Mutating a minibinder against a DUF177 domain-containing protein

The starting design is a helical minibinder of 93 residues, and the modelling leaves it unclear how it sits on its target, a DUF177 domain-containing protein from the Terrabacteria group. Every structure and binding effect described here is computed, and none has been measured.

Target sequence, possibly a single domain: MKILLKELKEKTSLDFTYDFQNEIKEIDDILSIKPASIQIDVNIIEEEVVLDFNVEVDMELACAKTLKPVSYHMDIREEVIFGKDEDADFMLTDYIELSDIIFGYIISEKPYTIYHPDAKKISFEEEKSPHPAFAELDTLLKK

Starting design: QEDLYEVVKTFKRQANDEEVSPEDLLETFYELIELYDENVDPDDEETARQYSWERYFLKAAKKNVDDEKPIFPLRIYIKILIRRLLKMLERRQ

Predicted complex (target, then binder):
Amino acid sequence: MKILLKELKEKTSLDFTYDFQNEIKEIDDILSIKPASIQIDVNIIEEEVVLDFNVEVDMELACAKTLKPVSYHMDIREEVIFGKDEDADFMLTDYIELSDIIFGYIISEKPYTIYHPDAKKISFEEEKSPHPAFAELDTLLKK
Amino acid sequence: QEDLYEVVKTFKRQANDEEVSPEDLLETFYELIELYDENVDPDDEETARQYSWERYFLKAAKKNVDDEKPIFPLRIYIKILIRRLLKMLERRQ
């Protein structure tokens, strides 16, 4: 979901839902996601746009050992600064990609490893996987 | 520690530069992960958190390199990781 900067400047807040079901198709660990409730306070200070967002979303994550669905509720509160300064989080442009930014925070806030309560949290099998970043990254760089 | 802030500034500049290639962004991501690993408490059982980020970013970066589809989230994820790294370092002081 994009919003034009000039449209954003006319608002003091946004309140909407967004369905990330298409975005999670590339994420093996997220089995399903319900529409996210998104609330954003917009503050414009000089040449900066500061968004304070609160995201509430329910999802099902794959158990790290059994792959069984695990219900997970996520509540994200973040302050994001758009500007031209190097201290800003994002570059201020003519439009802002709200859904992409929020999805990035959902992925980074997601617990990396989650266990179904019935699985008793036995995690030794994960160490049989190659270290994922280095193995796949080496393949990319050696091309 | 002083090298850390200069490296982070470079990563942020590259993530904001639309002319930086996907391959260079991938190298920035790799270096950011190594920097993060050097500063994480090795006794922290939340190291499993690291695998989700690495696998997701690696899949996004591979699509930027192999497919013509721009994977917009790579720049976003680099910036999010920088923010998390800076927060982690602030807690150490």

Each round mutates the incumbent, the best design so far, and is compared with it. Residues belong to the binder unless identified as the target's.

Round 1 tries K9R in helix 1, and predicted binding comes out about equal to that of the starting design. The longer side chain keeps the positive charge, but neither version docks convincingly, so there are no contacts to compare. The mutation is set aside.

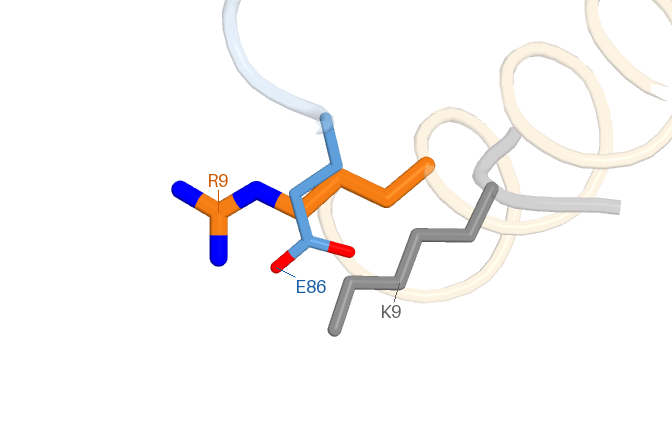
K9R is shown with target E86, with the old side chain gray, the new one orange and target residues blue, as in all close-ups. These views use one predicted model apiece and draw its polar contacts as dashes; the description keeps to bonds found in a majority of the models.

Round 2 makes Y51H in helix 4, and the mutant is predicted to be equivalent to the incumbent. The histidine finds no consistent partner on the target, and the tyrosine had no reliable placement to begin with. The starting design stays.

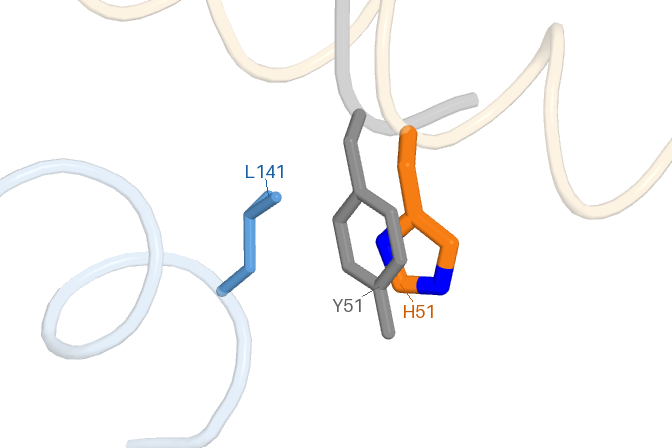
Y51H is shown with target L141, the old binder overlaid on the new pose.

Round 3 combines R55S/K63Q/D66E, and the computed stability of the complex is essentially unchanged. Helix 4 gives up positive charges and an acidic loop residue grows longer, but the binder's position remains undefined. None of these is kept.

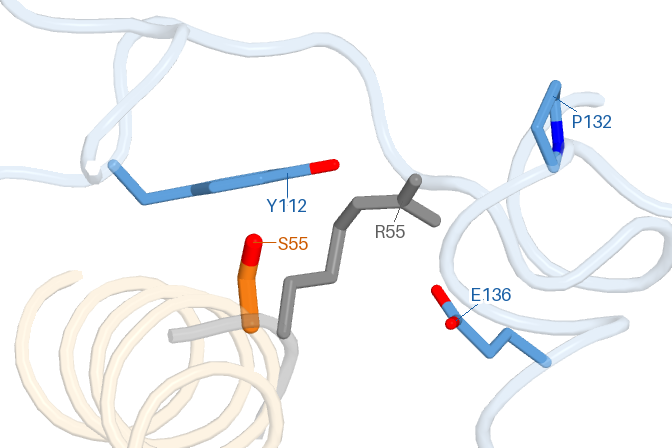
R55S is shown with target Y112, P132 and E136.

Round 4 introduces A48N/P73M, which is predicted to improve binding over the incumbent. The binder now has a defined position. N48, in a loop, rests against target P111 and Y112. It pairs backbone to backbone with target Y112 and also hydrogen bonds to the main chain there and to target T113. M73, in helix 5, lies against target D100. An amide suits exposed backbone, and removing a proline may steady the helix, but the contributions cannot be separated. Both mutations are carried forward.

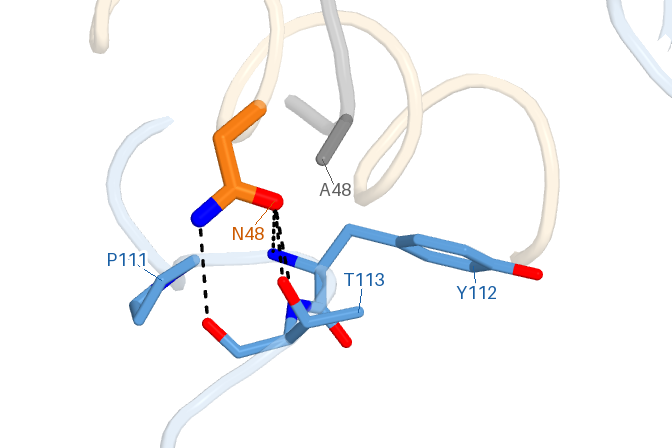
A48N is shown with target P111, Y112 and T113.

Round 5 tests K12S/Y30N/S52N, which in silico should leave affinity about where it is. In helix 1, K12 hydrogen bonded to the backbone of target E86 and A88, whereas serine only grazes target E86. In helix 2, Y30N gives up contact with target L137. In helix 4, N52 does what serine did, bonding to target K110 and leaning on target Y112. The binder moves, K9 and R13 gain salt bridges to target D87 and E86 respectively, and N48 loses a bond to target T113. Gains and losses may cancel, and the set is dropped.

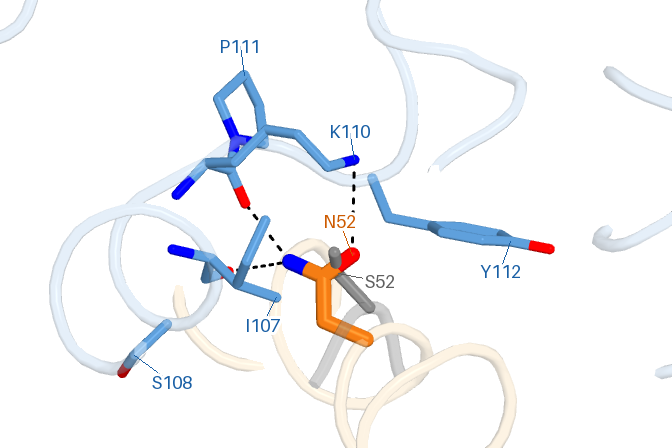
S52N is shown with target I107, S108, K110, P111 and Y112, the old binder overlaid on the new pose.

Round 6 brings E23S/I33T/F72W, and modelled binding comes out weaker than the incumbent's. E23 and I33, in helix 2, only brushed target L141 and H131, while F72 in helix 5 lay against target E97 and D100. The mutant can no longer be placed reliably. Tryptophan may be too bulky there, or threonine may unsettle helix 2, but no single cause can be identified. All are discarded.

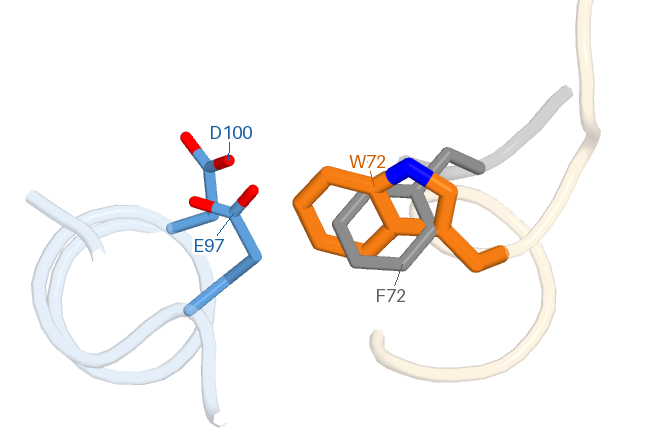
F72W is shown with target E97 and D100.

Round 7 makes E34Y in helix 2, and the prediction puts it level with the incumbent. The glutamate touched target F134, and the tyrosine, although aromatic, finds no lasting partner. R83 and R84 gain polar contacts with the target as N48 and K59 lose some, which looks like an even trade. E34 stays.

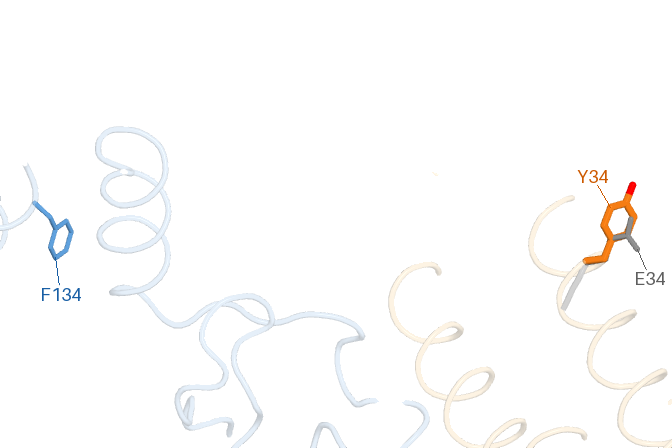
E34Y is shown with target F134.

Round 8 takes S52N alone, and it is predicted to stabilize the complex. Asparagine keeps the serine's hydrogen bonds to target K110 and its contact with target Y112, and adds a bond to the backbone of target I107. The longer amide probably reaches a carbonyl at the end of the target helix that serine cannot. R55 and Y56 gain polar contacts with target D28 and D29, while W53 leaves target I107 and K59 leaves target E26 and D28. S52N joins the incumbent.

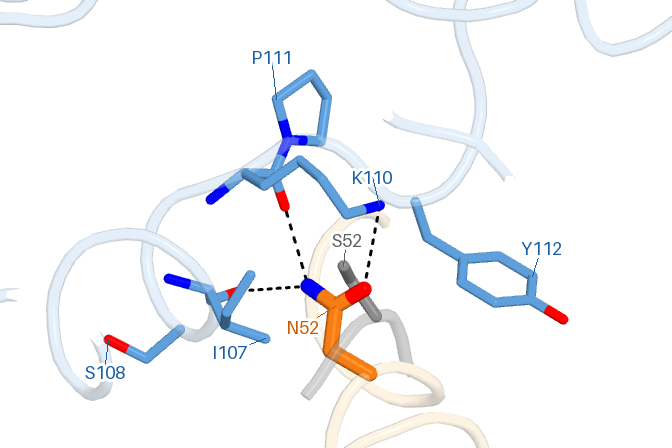
S52N is shown with target I107, S108, K110, P111 and Y112.

Round 9 combines K9R/W53F/F72L, which, judged against the incumbent, confers improved predicted binding. R9 just reaches target E86, where lysine had no consistent contact. In helix 4, F53 covers target I107 as well as S108, which tryptophan already touched, and L72 keeps the contact with target E97. The binder resettles: N52 closes onto target I107, and N48 lies against target Y112 but gives up backbone bonds to it. The smaller ring at 53 may let the helices sit closer, though the gain belongs to the set. All are kept.

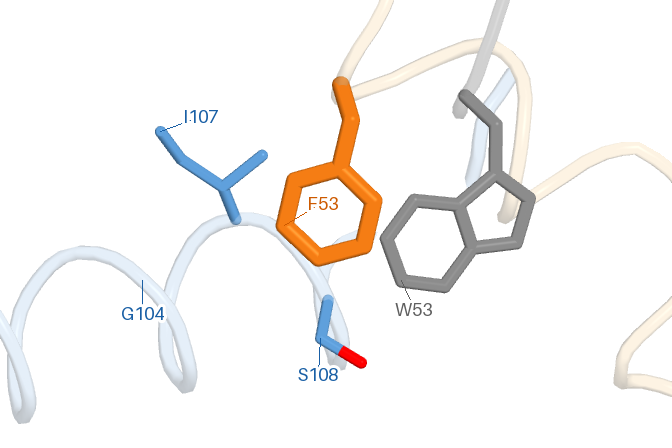
W53F is shown with target G104, I107 and S108, the old binder overlaid on the new pose.

Round 10 tests R84Q in helix 5, which in silico should raise affinity. R84 hydrogen bonded to target S108 and formed a salt bridge with target E109. The glutamine bonds to target E78 instead, and R49 from helix 4 takes over both of the vacated partners. A likely reading is that the arginines competed for one site, and a shorter, neutral residue lets both positions contribute. R83 loses its bridge to target E78 and L58 its contact with target L137. R84Q is carried forward.

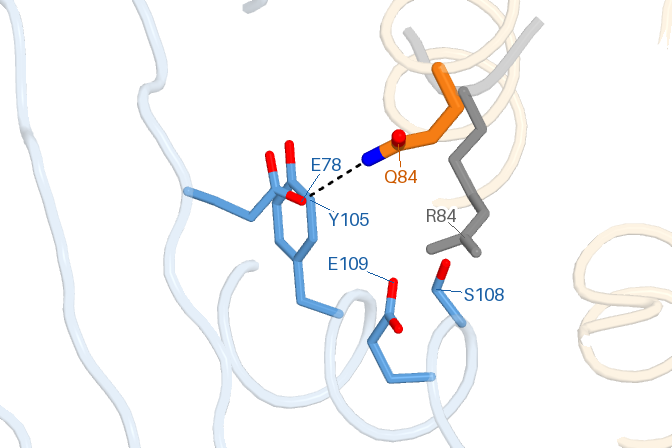
R84Q is shown with target E78, Y105, S108 and E109.

Round 11 applies F29H/R83K, and predicted binding comes out weaker than the incumbent's. Position 29, in helix 2, stays clear of the target either way. In helix 5, K83 keeps the arginine's backbone bond to target E79 and its bridge to target D89, exchanges a bridge to target E79 for one to E78, and bonds to target Y105. Q84 picks up target S108 as R49 and F53 lose contacts with it. That rearrangement may be the cost, or histidine may support the binder's fold less well. Neither mutation is kept.

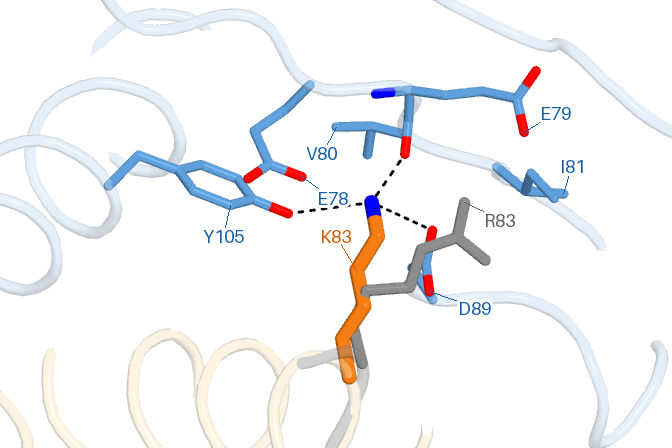
R83K is shown with target E78, E79, D89 and Y105.

Round 12 returns to Y51H, and the mutant is predicted to be worse than the incumbent. Both rings lie against target Y112, so the contacts do not explain the difference. The larger tyrosine may cover its partner better, an advantage that could have gone unseen in round 2, when the parent design had no defined position. Y51 stays.

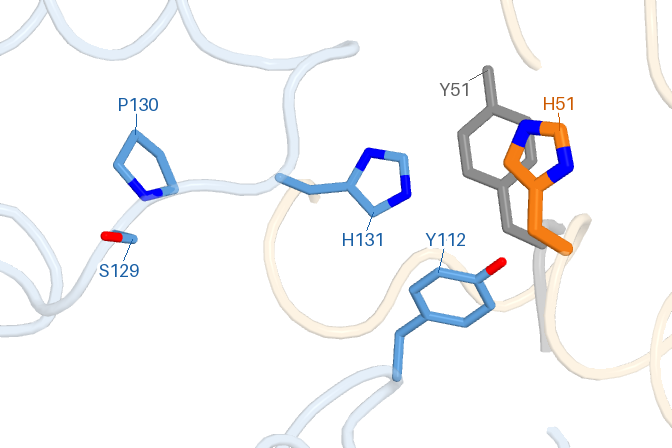
Y51H is shown with target Y112, S129, P130 and H131.

Round 13 makes R55K in helix 4, which is expected to destabilize the complex severely. Lysine keeps the salt bridge to target D29, the contact with target Y112 and the proximity to the positive charge of target K110. It loses the arginine's hydrogen bonds to target Y112, including to its backbone. Elsewhere, salt bridges reshuffle, with R9 losing target E86. Charge alone seems insufficient in this pose, probably because a guanidinium group can serve more partners at once than an amine. R55 stays.

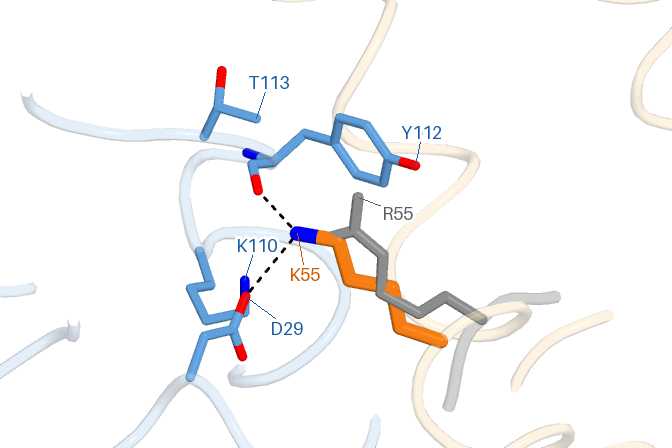
R55K is shown with target D29, K110, Y112 and T113.

Round 14 pairs K12S/F53W, which confers greatly diminished predicted binding relative to the incumbent. S12 loses the lysine's bonds to the backbone of target E86 and A88. W53 gains a hydrogen bond to target S108 but leaves target I107. The binder changes position, and R9 and N16 let go of target E86 and M91. Helix 1 appears to lose its hold, though either mutation could contribute. Both are dropped.

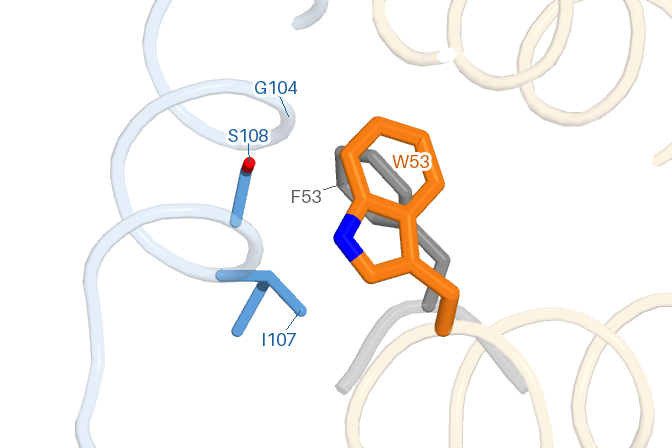
F53W is shown with target G104, I107 and S108.

Round 15 isolates K12S, which in silico should lower affinity sharply. Serine only skims target E86 and A88, apparently too short to bond to their backbone. The binder slips, and N16 loses target M91, R49 its bond to target S108, and K63 its contact with target E26. K12S is thus enough for a large predicted loss, so round 14 says little about W53. In round 5, the accompanying mutations or the earlier pose may have masked this cost. K12 stays.

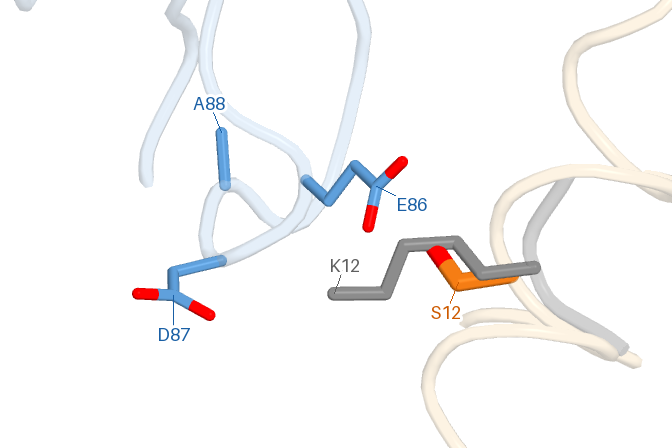
K12S is shown with target E86, D87 and A88.

Round 16 tries R9N, and modelled binding comes out far weaker than the incumbent's. In the incumbent, R9 forms a salt bridge with target E86, and the short, neutral asparagine has no regular partner. The binder moves, drawing Y56 off target I107 and K110. As with position 12, helix 1 seems to need length and positive charge to hold this acidic loop. R9 is retained.

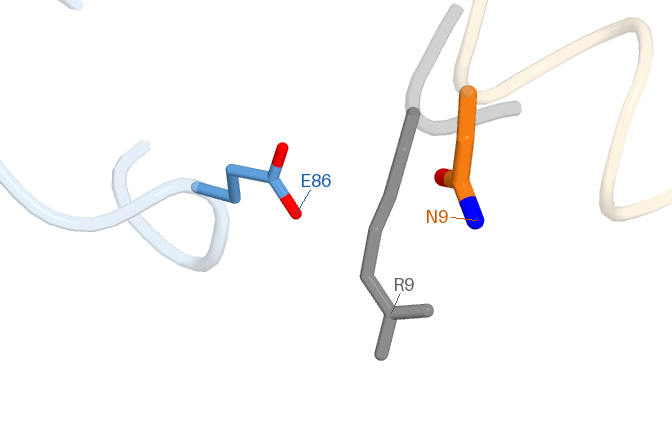
R9N is shown with target E86.

Round 17 combines R9K/R13Y in helix 1, and the pair is predicted to be much worse than the incumbent. K9 preserves the salt bridge to target E86, but Y13 replaces the arginine's bridge to that residue with a glancing touch. R49 also loses its bond to target S108. The missing charge at 13 is the more obvious suspect, although R13Y is not tested alone. Neither mutation is kept.

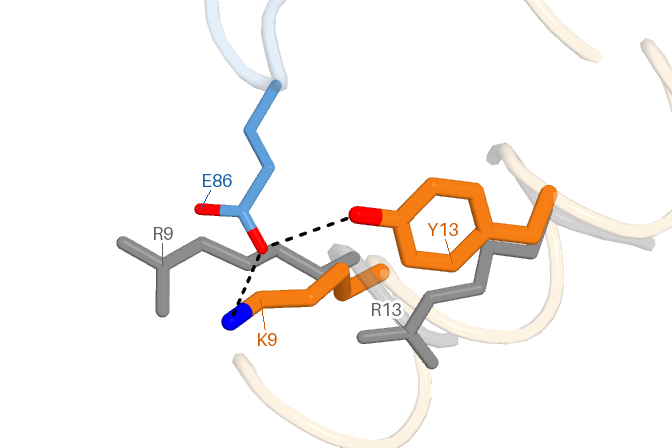
R9K/R13Y is shown with target E86.

Round 18 applies Y51H/L86R, and the computed outcome is a greatly destabilized complex. H51 still rests against target Y112. In helix 5, L86 had no regular contact with the target, and the arginine only approaches target E86 and D87, without forming a salt bridge. R83 loses its bridge to target E79, and K63 its contact with target E26. Y51H already carries a predicted cost, and L86R may add to it. The pair is discarded.

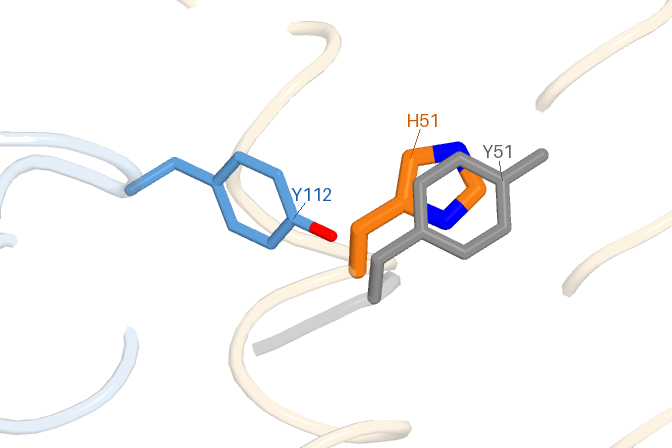
Y51H is shown with target Y112, the old binder overlaid on the new pose.

Round 19 takes L86R alone, and against the incumbent it confers a large predicted loss of binding. The arginine merely brushes target D87. The binder shifts, R49 loses its bond to target S108, and K63 and N64 come away from target E26. Since leucine is not an interface contact, it may instead help hold the binder's helices together, a job for which arginine is poorly suited. L86 stays.

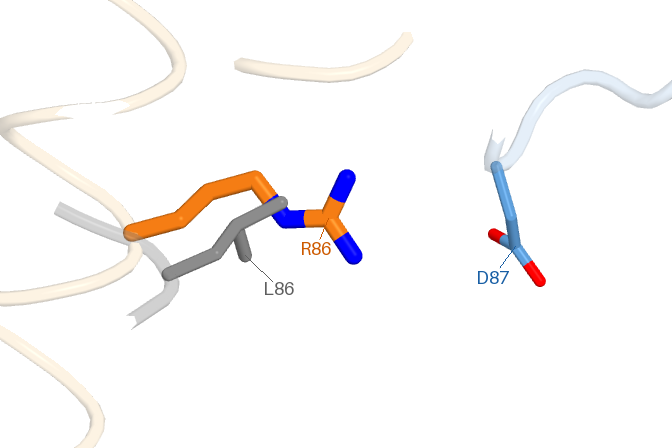
L86R is shown with target D87.

The best design overall is the incumbent from round 10, carrying K9R/A48N/S52N/W53F/F72L/P73M/R84Q. It is predicted to bind far better than the starting design, and its interface is modelled with confidence.

Final design: QEDLYEVVRTFKRQANDEEVSPEDLLETFYELIELYDENVDPDDEETNRQYNFERYFLKAAKKNVDDEKPILMLRIYIKILIRQLLKMLERRQ

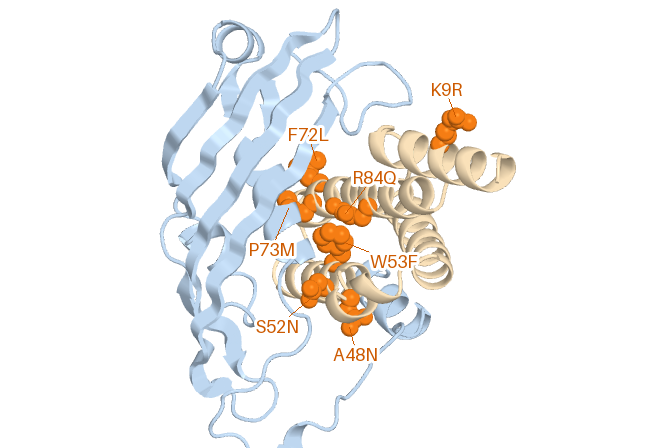
The whole final complex is shown with the target in pale blue, the binder in pale orange and the side chains that differ from the start as orange spheres.

For this target, the predictions favor a binder that covers the helix running from target D100 to E109 and grips the surrounding acidic loops with long, positive side chains. In helix 1, they favor R9 and R13 for salt bridges to target E86, and K12 for the backbone of target E86 and A88. In helix 4, they favor an amide at 52 for the backbone of target I107 and K110, tyrosine at 51 against target Y112, and arginine at 55 to link target D29 and Y112. R49 holds target S108 and E109, and does so with a neutral glutamine at 84 facing target E78.

Other contacts have less direct support. N48 meets target Y112, and F53, Y56 and Y77 surround target I107. I76 and I80 give nonpolar cover to target F90, I101, G104 and Y105. Around the edge, K59, K69, R83 and K87 pair with target D28, D100, E79 and D89, and E78 respectively.

The predictions argue against short, neutral residues at 9 or 12, histidine at 51, lysine at 55 and arginine at 86. They also disfavor adding positive charge simply because the target is acidic: the charges they reward are those that reach a specific partner without displacing a neighbor or disturbing the binder's fold.